# Mutating a nanobody against a DUF86 protein

The target is a DUF86 domain-containing protein from Pseudomonadota, possibly a single domain of it. Its site is mostly helical, mixing hydrophobic patches with polar and charged side chains.

Target sequence: MKRAELRIPEYIAHILEAIGRIAQYTEAMDEESFLRNILVQDAVIRNIEVIGEAACNIERASPAFIADHHGTPWSTMIAMRNRVSHGYMTINFSLVWKTLQNDLPALAKPIRALRDHG

Starting nanobody: QVQLVETGGGLVQPGGSLKLSCAASGSISDFDAVGWYRQAPGKQRELVATMFSGGSTISEDSVKGRFTISRDNAKNTVYLQMNSLKPEDTAVYYCNALRIDDTIVHYWGQGTQVTVSS

Structure prediction before any mutation:
Amino acid sequence: MKRAELRIPEYIAHILEAIGRIAQYTEAMDEESFLRNILVQDAVIRNIEVIGEAACNIERASPAFIADHHGTPWSTMIAMRNRVSHGYMTINFSLVWKTLQNDLPALAKPIRALRDHG
Amino acid sequence: QVQLVETGGGLVQPGGSLKLSCAASGSISDFDAVGWYRQAPGKQRELVATMFSGGSTISEDSVKGRFTISRDNAKNTVYLQMNSLKPEDTAVYYCNALRIDDTIVHYWGQGTQVTVSS
């Protein structure tokens, strides 16, 4: 096992915590309240970046791990990060909200499975 | 089914303290996060404080330095120590637990009233 691969459980834990932070910040919200709340928007963006960076770190540490877990939506996590990488003036927060409703919950089962069995 | 029961609310003078408790019917170490939300009359419910399974915490800016979240895994209980209470802290306080499993699930208590008034 390569030394970089020993950190993969840490990167998986970072993804799970970032999902949890987003969930806790936005649970009491609807789209209208999210669009009005700059503090929550900033916190959500930061955690989307964490999810994508952790996925990139896993890929860099072990391309084989990615190949062995092909069903995990690695590209979705990276694409989520790319949606927020262009700076605050270009971020479409309605699209971010839809990402939270559609893509974020879809990560739960695959990422949990990686932690429990990976 | 997870049940969460809050206790410790009541009437307190400004500057006073209260400690809220949340008893869980299951093991709180099995949740990805536990925490507290509050809802003041006529306002949307808001996050107060949360503690993640790894031990990290977040708190709303208006309560930082005054409120402390803690847990006792042996008693399956989450606490919110509230110091230097202000009239604007008046709200129903809800215990919340987060589980990331097949999807993202929140469990809620029934709430306990905190009133800060002279």

Numbering runs sequentially along each chain, not by an antibody scheme, and all mutations are in the binder. Every structure and every verdict on binding is computed, not measured.

## 1. R99D and D101A

Swap in R99D and D101A and the nanobody is predicted to bind more strongly. In CDR3, Arg99 has no stable contact, whereas Asp99 forms a salt bridge with target Arg112. Ala101 keeps the backbone hydrogen bond to target Lys109, and binder Asn96 gains a hydrogen bond to target Gln24. Removing a positive charge near an arginine plausibly helps. Both mutations carry forward.

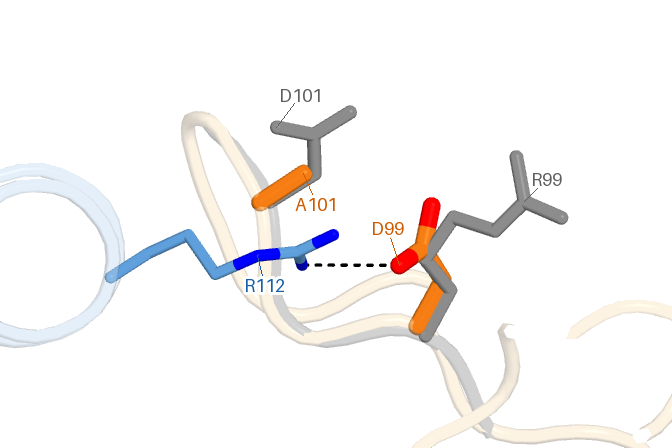
R99D and D101A beside target Arg112, with old side chains gray, new ones orange and target residues blue. In every panel, a dashed line is a polar contact in that particular model; a bond that most other predictions lack is treated as absent in the text.

## 2. I100V and D102P

Variant I100V/D102P, assessed against the target: a large predicted loss in affinity. In CDR3, Ile100 rests against target Leu16, Ile19 and Ala108, while Asp102 only skims the surface. The variant docks differently, with Val100 against target Ala79 and Met80, and Pro102 against target Lys98. A shorter hydrophobic anchor or a stiffer loop could be responsible.

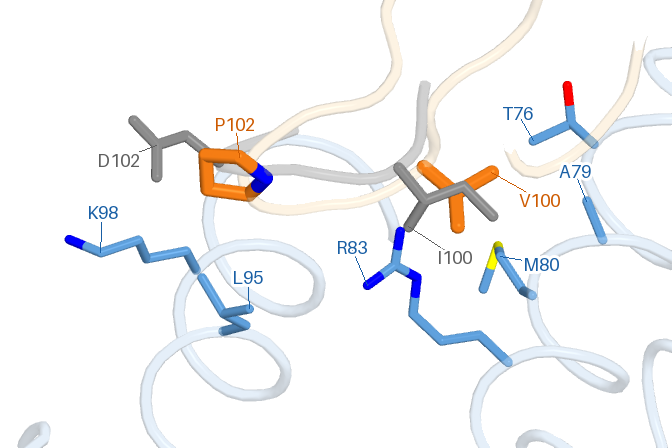
I100V and D102P near target Ala79, Met80 and Lys98, with the old binder laid onto the new pose.

## 3. I58T and T103Y

As a variant of the running best, I58T/T103Y is a much weaker predicted binder. CDR2's Ile58 leans on target Tyr25, and CDR3's Thr103 grazes target Pro105 and Ala108. No reliable pose emerges, so lost hydrophobic contact and added bulk remain guesses.

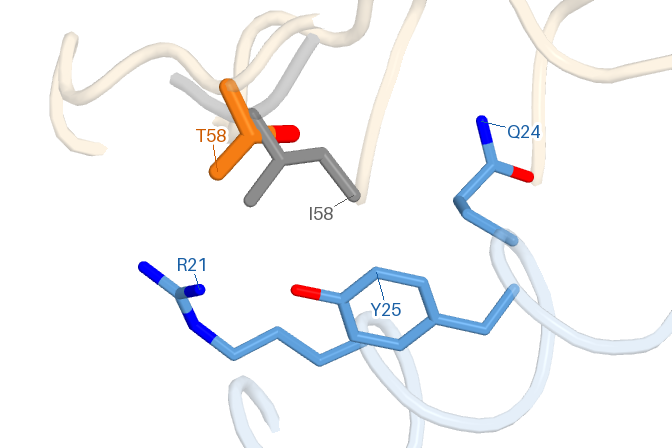
I58T laid onto the earlier pose, near target Arg21, Gln24 and Tyr25.

## 4. D30S and D99E

The binder with D30S and D99E is a stronger predicted hit than the running best. CDR1 position 30 has no lasting contact before or after, and Glu99 gives up Asp99's salt bridge to target Arg112. The contacts do not explain the gain. Both mutations are kept.

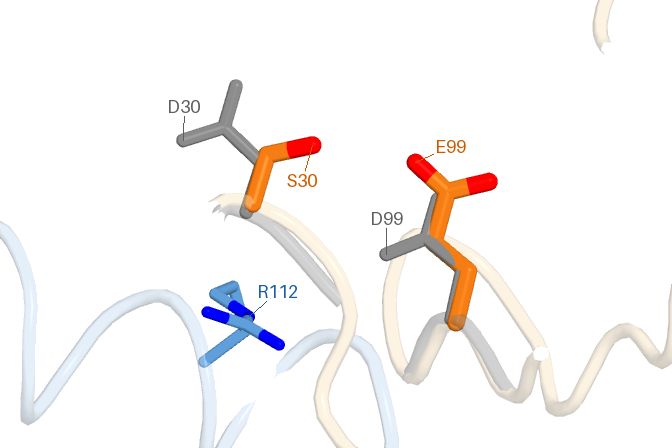
D30S and D99E, shown with target Arg112.

## 5. E99R and A101D

In silico, the E99R/A101D variant's affinity declines relative to the running best. Both CDR3 positions revert to their starting residues. Arg99, like Glu99, has no steady partner, and Asp101 trades the backbone bond to target Lys109 for a salt bridge to target Arg112. Positive charge at 99 may be unfavorable near these basic residues.

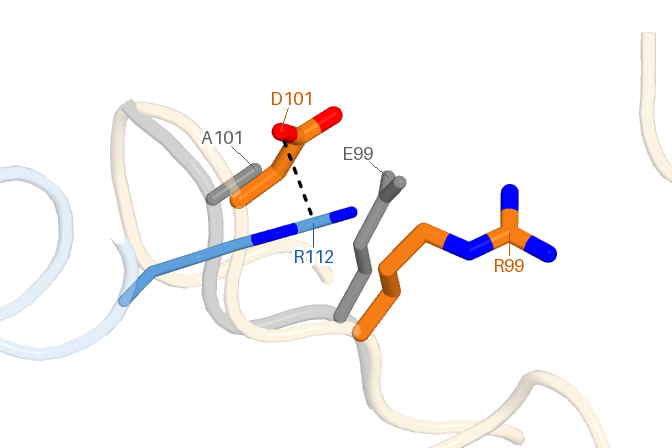
E99R and A101D, shown with target Arg112.

## 6. L98S and A101V

The sequence containing L98S and A101V is predicted to bind far more loosely. CDR3's Leu98 covers target Gly20, Ala23 and Gln24, and Ala101 bonds to target Lys109 through the backbone. The variant cannot be placed with confidence. Small, polar serine probably leaves that patch uncovered, though branched valine may also strain the loop.

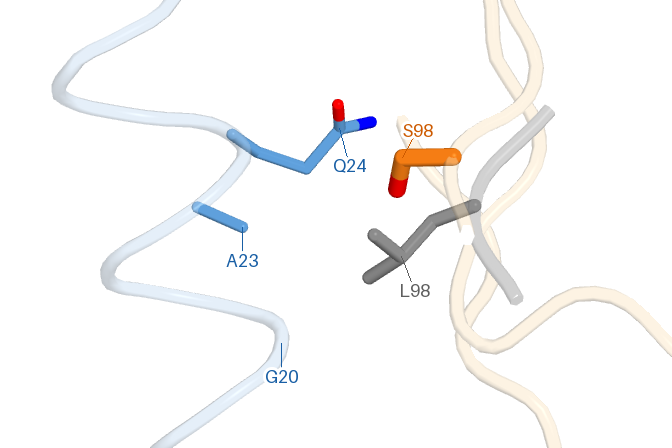
L98S beside target Gly20, Ala23 and Gln24.

## 7. L98I and I104F

Swap in L98I and I104F and the binder ends up much weaker in the prediction. Isoleucine moves the branch point of the side chain over target Gly20, while phenylalanine enlarges the CDR3 residue that meets target Ile19, Leu104 and Pro105. With no dependable pose, a shape mismatch at either position is only an inference.

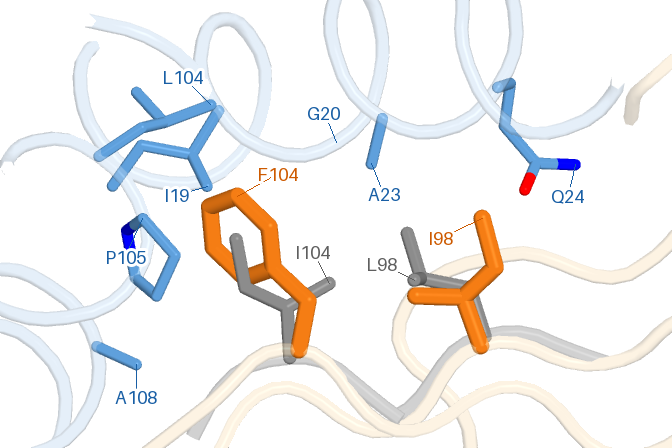
L98I and I104F laid onto the earlier pose, near target Ile19, Gly20, Ala23, Leu104 and Pro105.

## 8. G54S and T57I

Variant G54S/T57I, modelled against the target: a gain in affinity. In CDR2, Gly54 has no stable contact, but Ser54 hydrogen-bonds to target Glu17. Thr57 brushes target Arg21, whereas Ile57 has no steady partner. A hydroxyl suits the carboxylate and may explain the gain, although neither mutation is tested alone. Both join the running best.

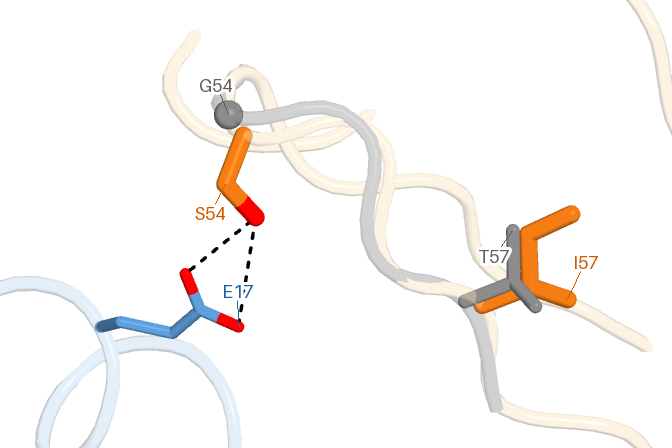
G54S and T57I, shown with target Glu17.

## 9. I100Y and A101S

As a variant of the running best, I100Y/A101S is predicted to be far weaker. Tyr100 keeps isoleucine's partners and adds hydrogen bonds to the backbone of target Leu16 and Gly20, and binder Asp102 gains a salt bridge to target Lys109. However, Ser101 loses the backbone bond to that lysine, and binder Ser56 and Ile58 let go of target Arg21. Accommodating the ring may disturb the wider fit.

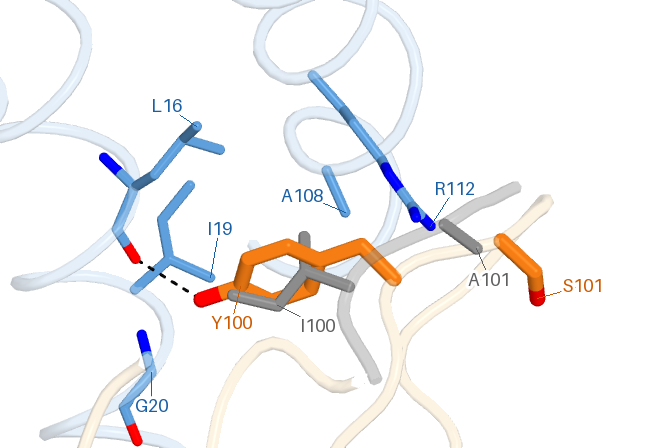
I100Y and A101S near target Leu16, Ile19, Gly20, Ala108 and Arg112.

## 10. N96T and I100E

The binder with N96T and I100E is a much weaker predicted hit. These CDR3 mutations remove the amide that bonds to target Gln24 and put a charge where Ile100 meets target Leu16, Ile19 and Ala108. The pose is uncertain, but burying a carboxylate there would likely be costly.

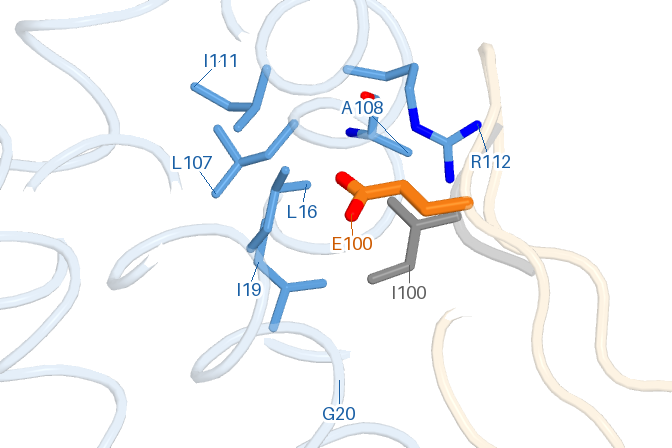
I100E laid onto the earlier pose, near target Leu16, Ile19, Ala108 and Arg112.

## 11. N96T and L98M

In silico, the N96T/L98M variant's affinity falls far below the running best. Thr96 hardly reaches target Gln24, losing asparagine's hydrogen bond, and Met98 retains only target Gly20 among leucine's partners. Binder Ala33 also leaves target Gln24, while binder Ile104 exchanges target Pro105 for Ala23. A looser hold around that glutamine may explain the drop.

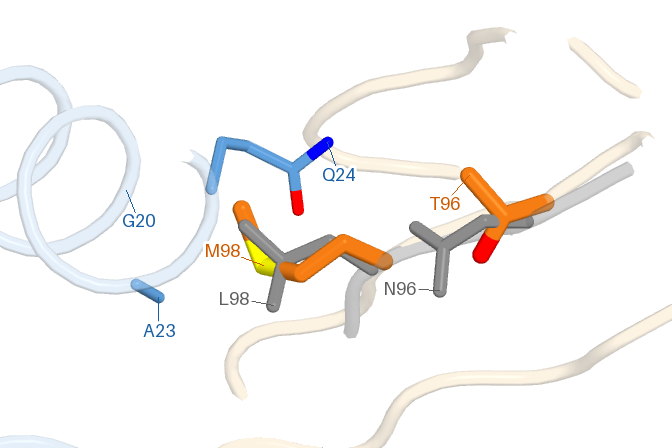
N96T and L98M beside target Gly20, Ala23 and Gln24.

## 12. F52I and I104V

The sequence containing F52I and I104V is expected to bind much more loosely. CDR2's Phe52 lies across target Glu17, Gly20, Arg21 and Gln24, where glycine leaves room for a flat ring. Isoleucine probably covers less of this surface, and Val104 has less reach toward target Ile19. No trustworthy pose is available to check either idea.

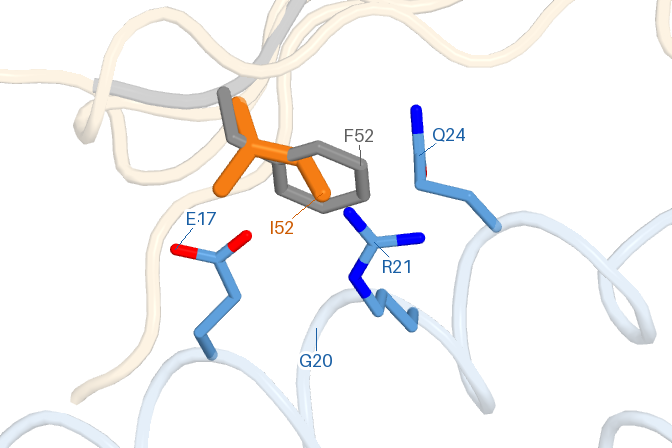
F52I laid onto the earlier pose, near target Glu17, Gly20, Arg21 and Gln24.

## 13. S56G and L98I

Swap in S56G and L98I and predicted binding weakens sharply. Glycine removes the CDR2 hydroxyl that bonds to target Glu17 and Arg21, and isoleucine again reshapes the contact over target Gly20. The binder's placement is unresolved. L98I has now fared badly with different companions, which suggests, without proving, that it fits poorly.

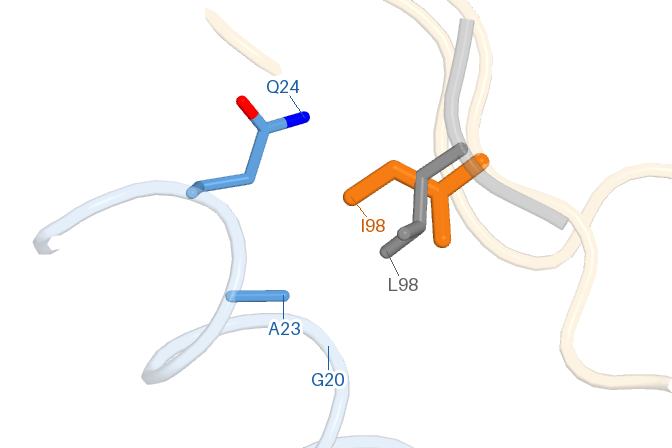
L98I beside target Gly20, Ala23 and Gln24.

## 14. D32W and S54H

Variant D32W/S54H, assessed against the target: a steep predicted loss in affinity. CDR1's Asp32 only grazes target Arg115, whereas Trp32 presses into the patch around target Leu16, Ile19 and Ala108. His54 keeps a hydrogen bond to target Glu17 and adds contact nearby. The pose shifts, however, and framework Tyr37 and Arg45 lose target Gln24 and Ala28, respectively. The added bulk seems to lever the binder aside.

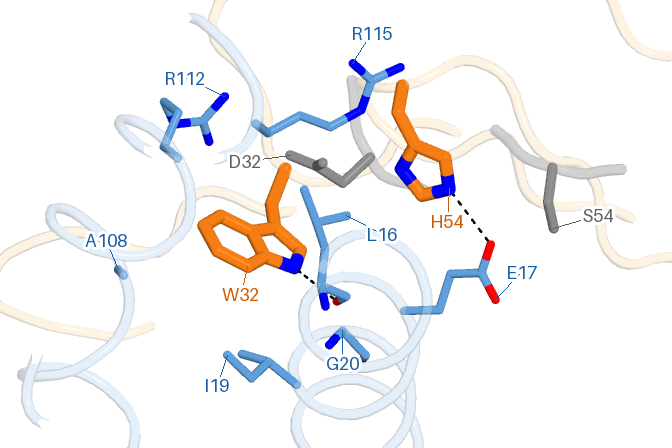
D32W and S54H near target Leu16, Glu17, Ile19, Ala108 and Arg115.

## 15. A101D and V105T

As a variant of the running best, A101D/V105T is predicted to be about equally effective. Asp101 preserves the backbone bond to target Lys109, and CDR3 position 105 stays off the interface. Binder Tyr37 gains target Glu27, while binder Ile100 loses target Leu16. This hints that Arg99, more than Asp101, drives the decline in variant 5. The running best stays.

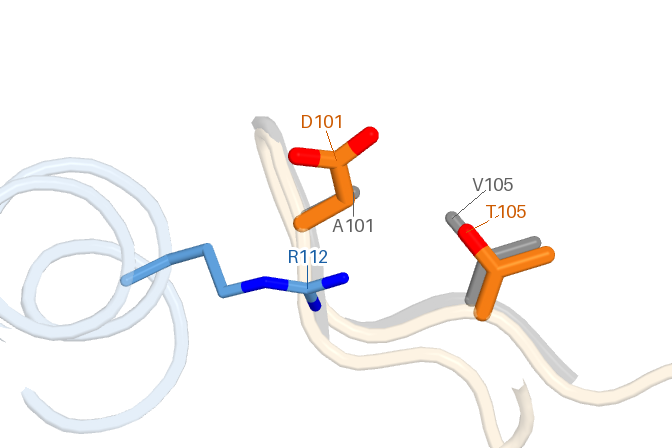
A101D and V105T, shown with target Arg112.

## 16. T50P and L98Y

The binder with T50P and L98Y is a far weaker predicted hit. Proline removes CDR2's Thr50 hydrogen bond to target Gln24 and may distort the strand, while tyrosine could crowd target Gly20 and Ala23. No convincing pose is found, leaving the cause open.

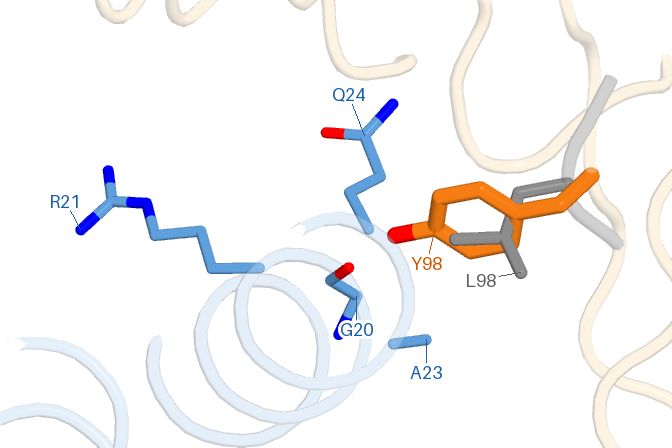
L98Y beside target Gly20, Arg21, Ala23 and Gln24.

## 17. I58V and A101D

In silico, the I58V/A101D variant's affinity is on par with the running best. Shorter Val58 only skims target Arg21 and Tyr25, and Asp101 again keeps the backbone bond to target Lys109. Binder Thr50, Ser56 and Ile100 each lose some contact, apparently at little cost. Neither mutation is adopted.

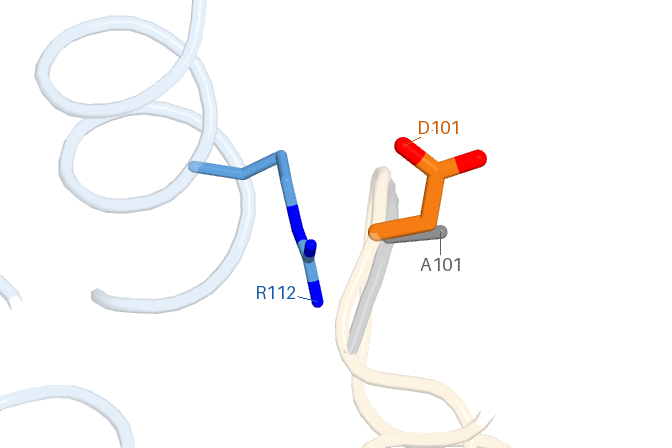
A101D, shown with target Arg112.

## What this target wants

The overall best is variant 8, which differs from the start by D30S, G54S, T57I, R99E and D101A. It is predicted to bind far better, with a confidently modelled interface.

Final nanobody: QVQLVETGGGLVQPGGSLKLSCAASGSISSFDAVGWYRQAPGKQRELVATMFSSGSIISEDSVKGRFTISRDNAKNTVYLQMNSLKPEDTAVYYCNALEIADTIVHYWGQGTQVTVSS

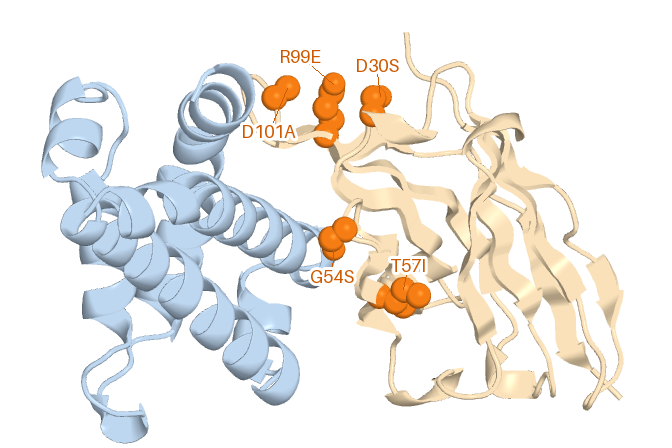
The final complex, target pale blue and binder pale orange, with side chains that differ from the start as orange spheres.

The predictions favor closely fitted hydrophobic side chains on the binder: Phe52 and Leu98 over target Gly20, Ile100 against target Leu16, Ile19 and Ala108, and Ile104 against target Ile19, Leu104 and Pro105. Every variant altering one of these fares much worse, though mutations always come in pairs, so individual blame is inferred.

Around this core, the models favor hydrogen-bonding groups: binder Tyr37, Thr50, Asn96 and His106 toward target Gln24, and small hydroxyls at 54 and 56 toward target Glu17. Binder position 99 does better with an acid than with arginine, 101 accepts alanine or aspartate, and 58 accepts isoleucine or valine. The predictions argue against resizing the core, putting polar or charged groups into it, or adding bulk that gains local contacts while displacing the rest of the interface.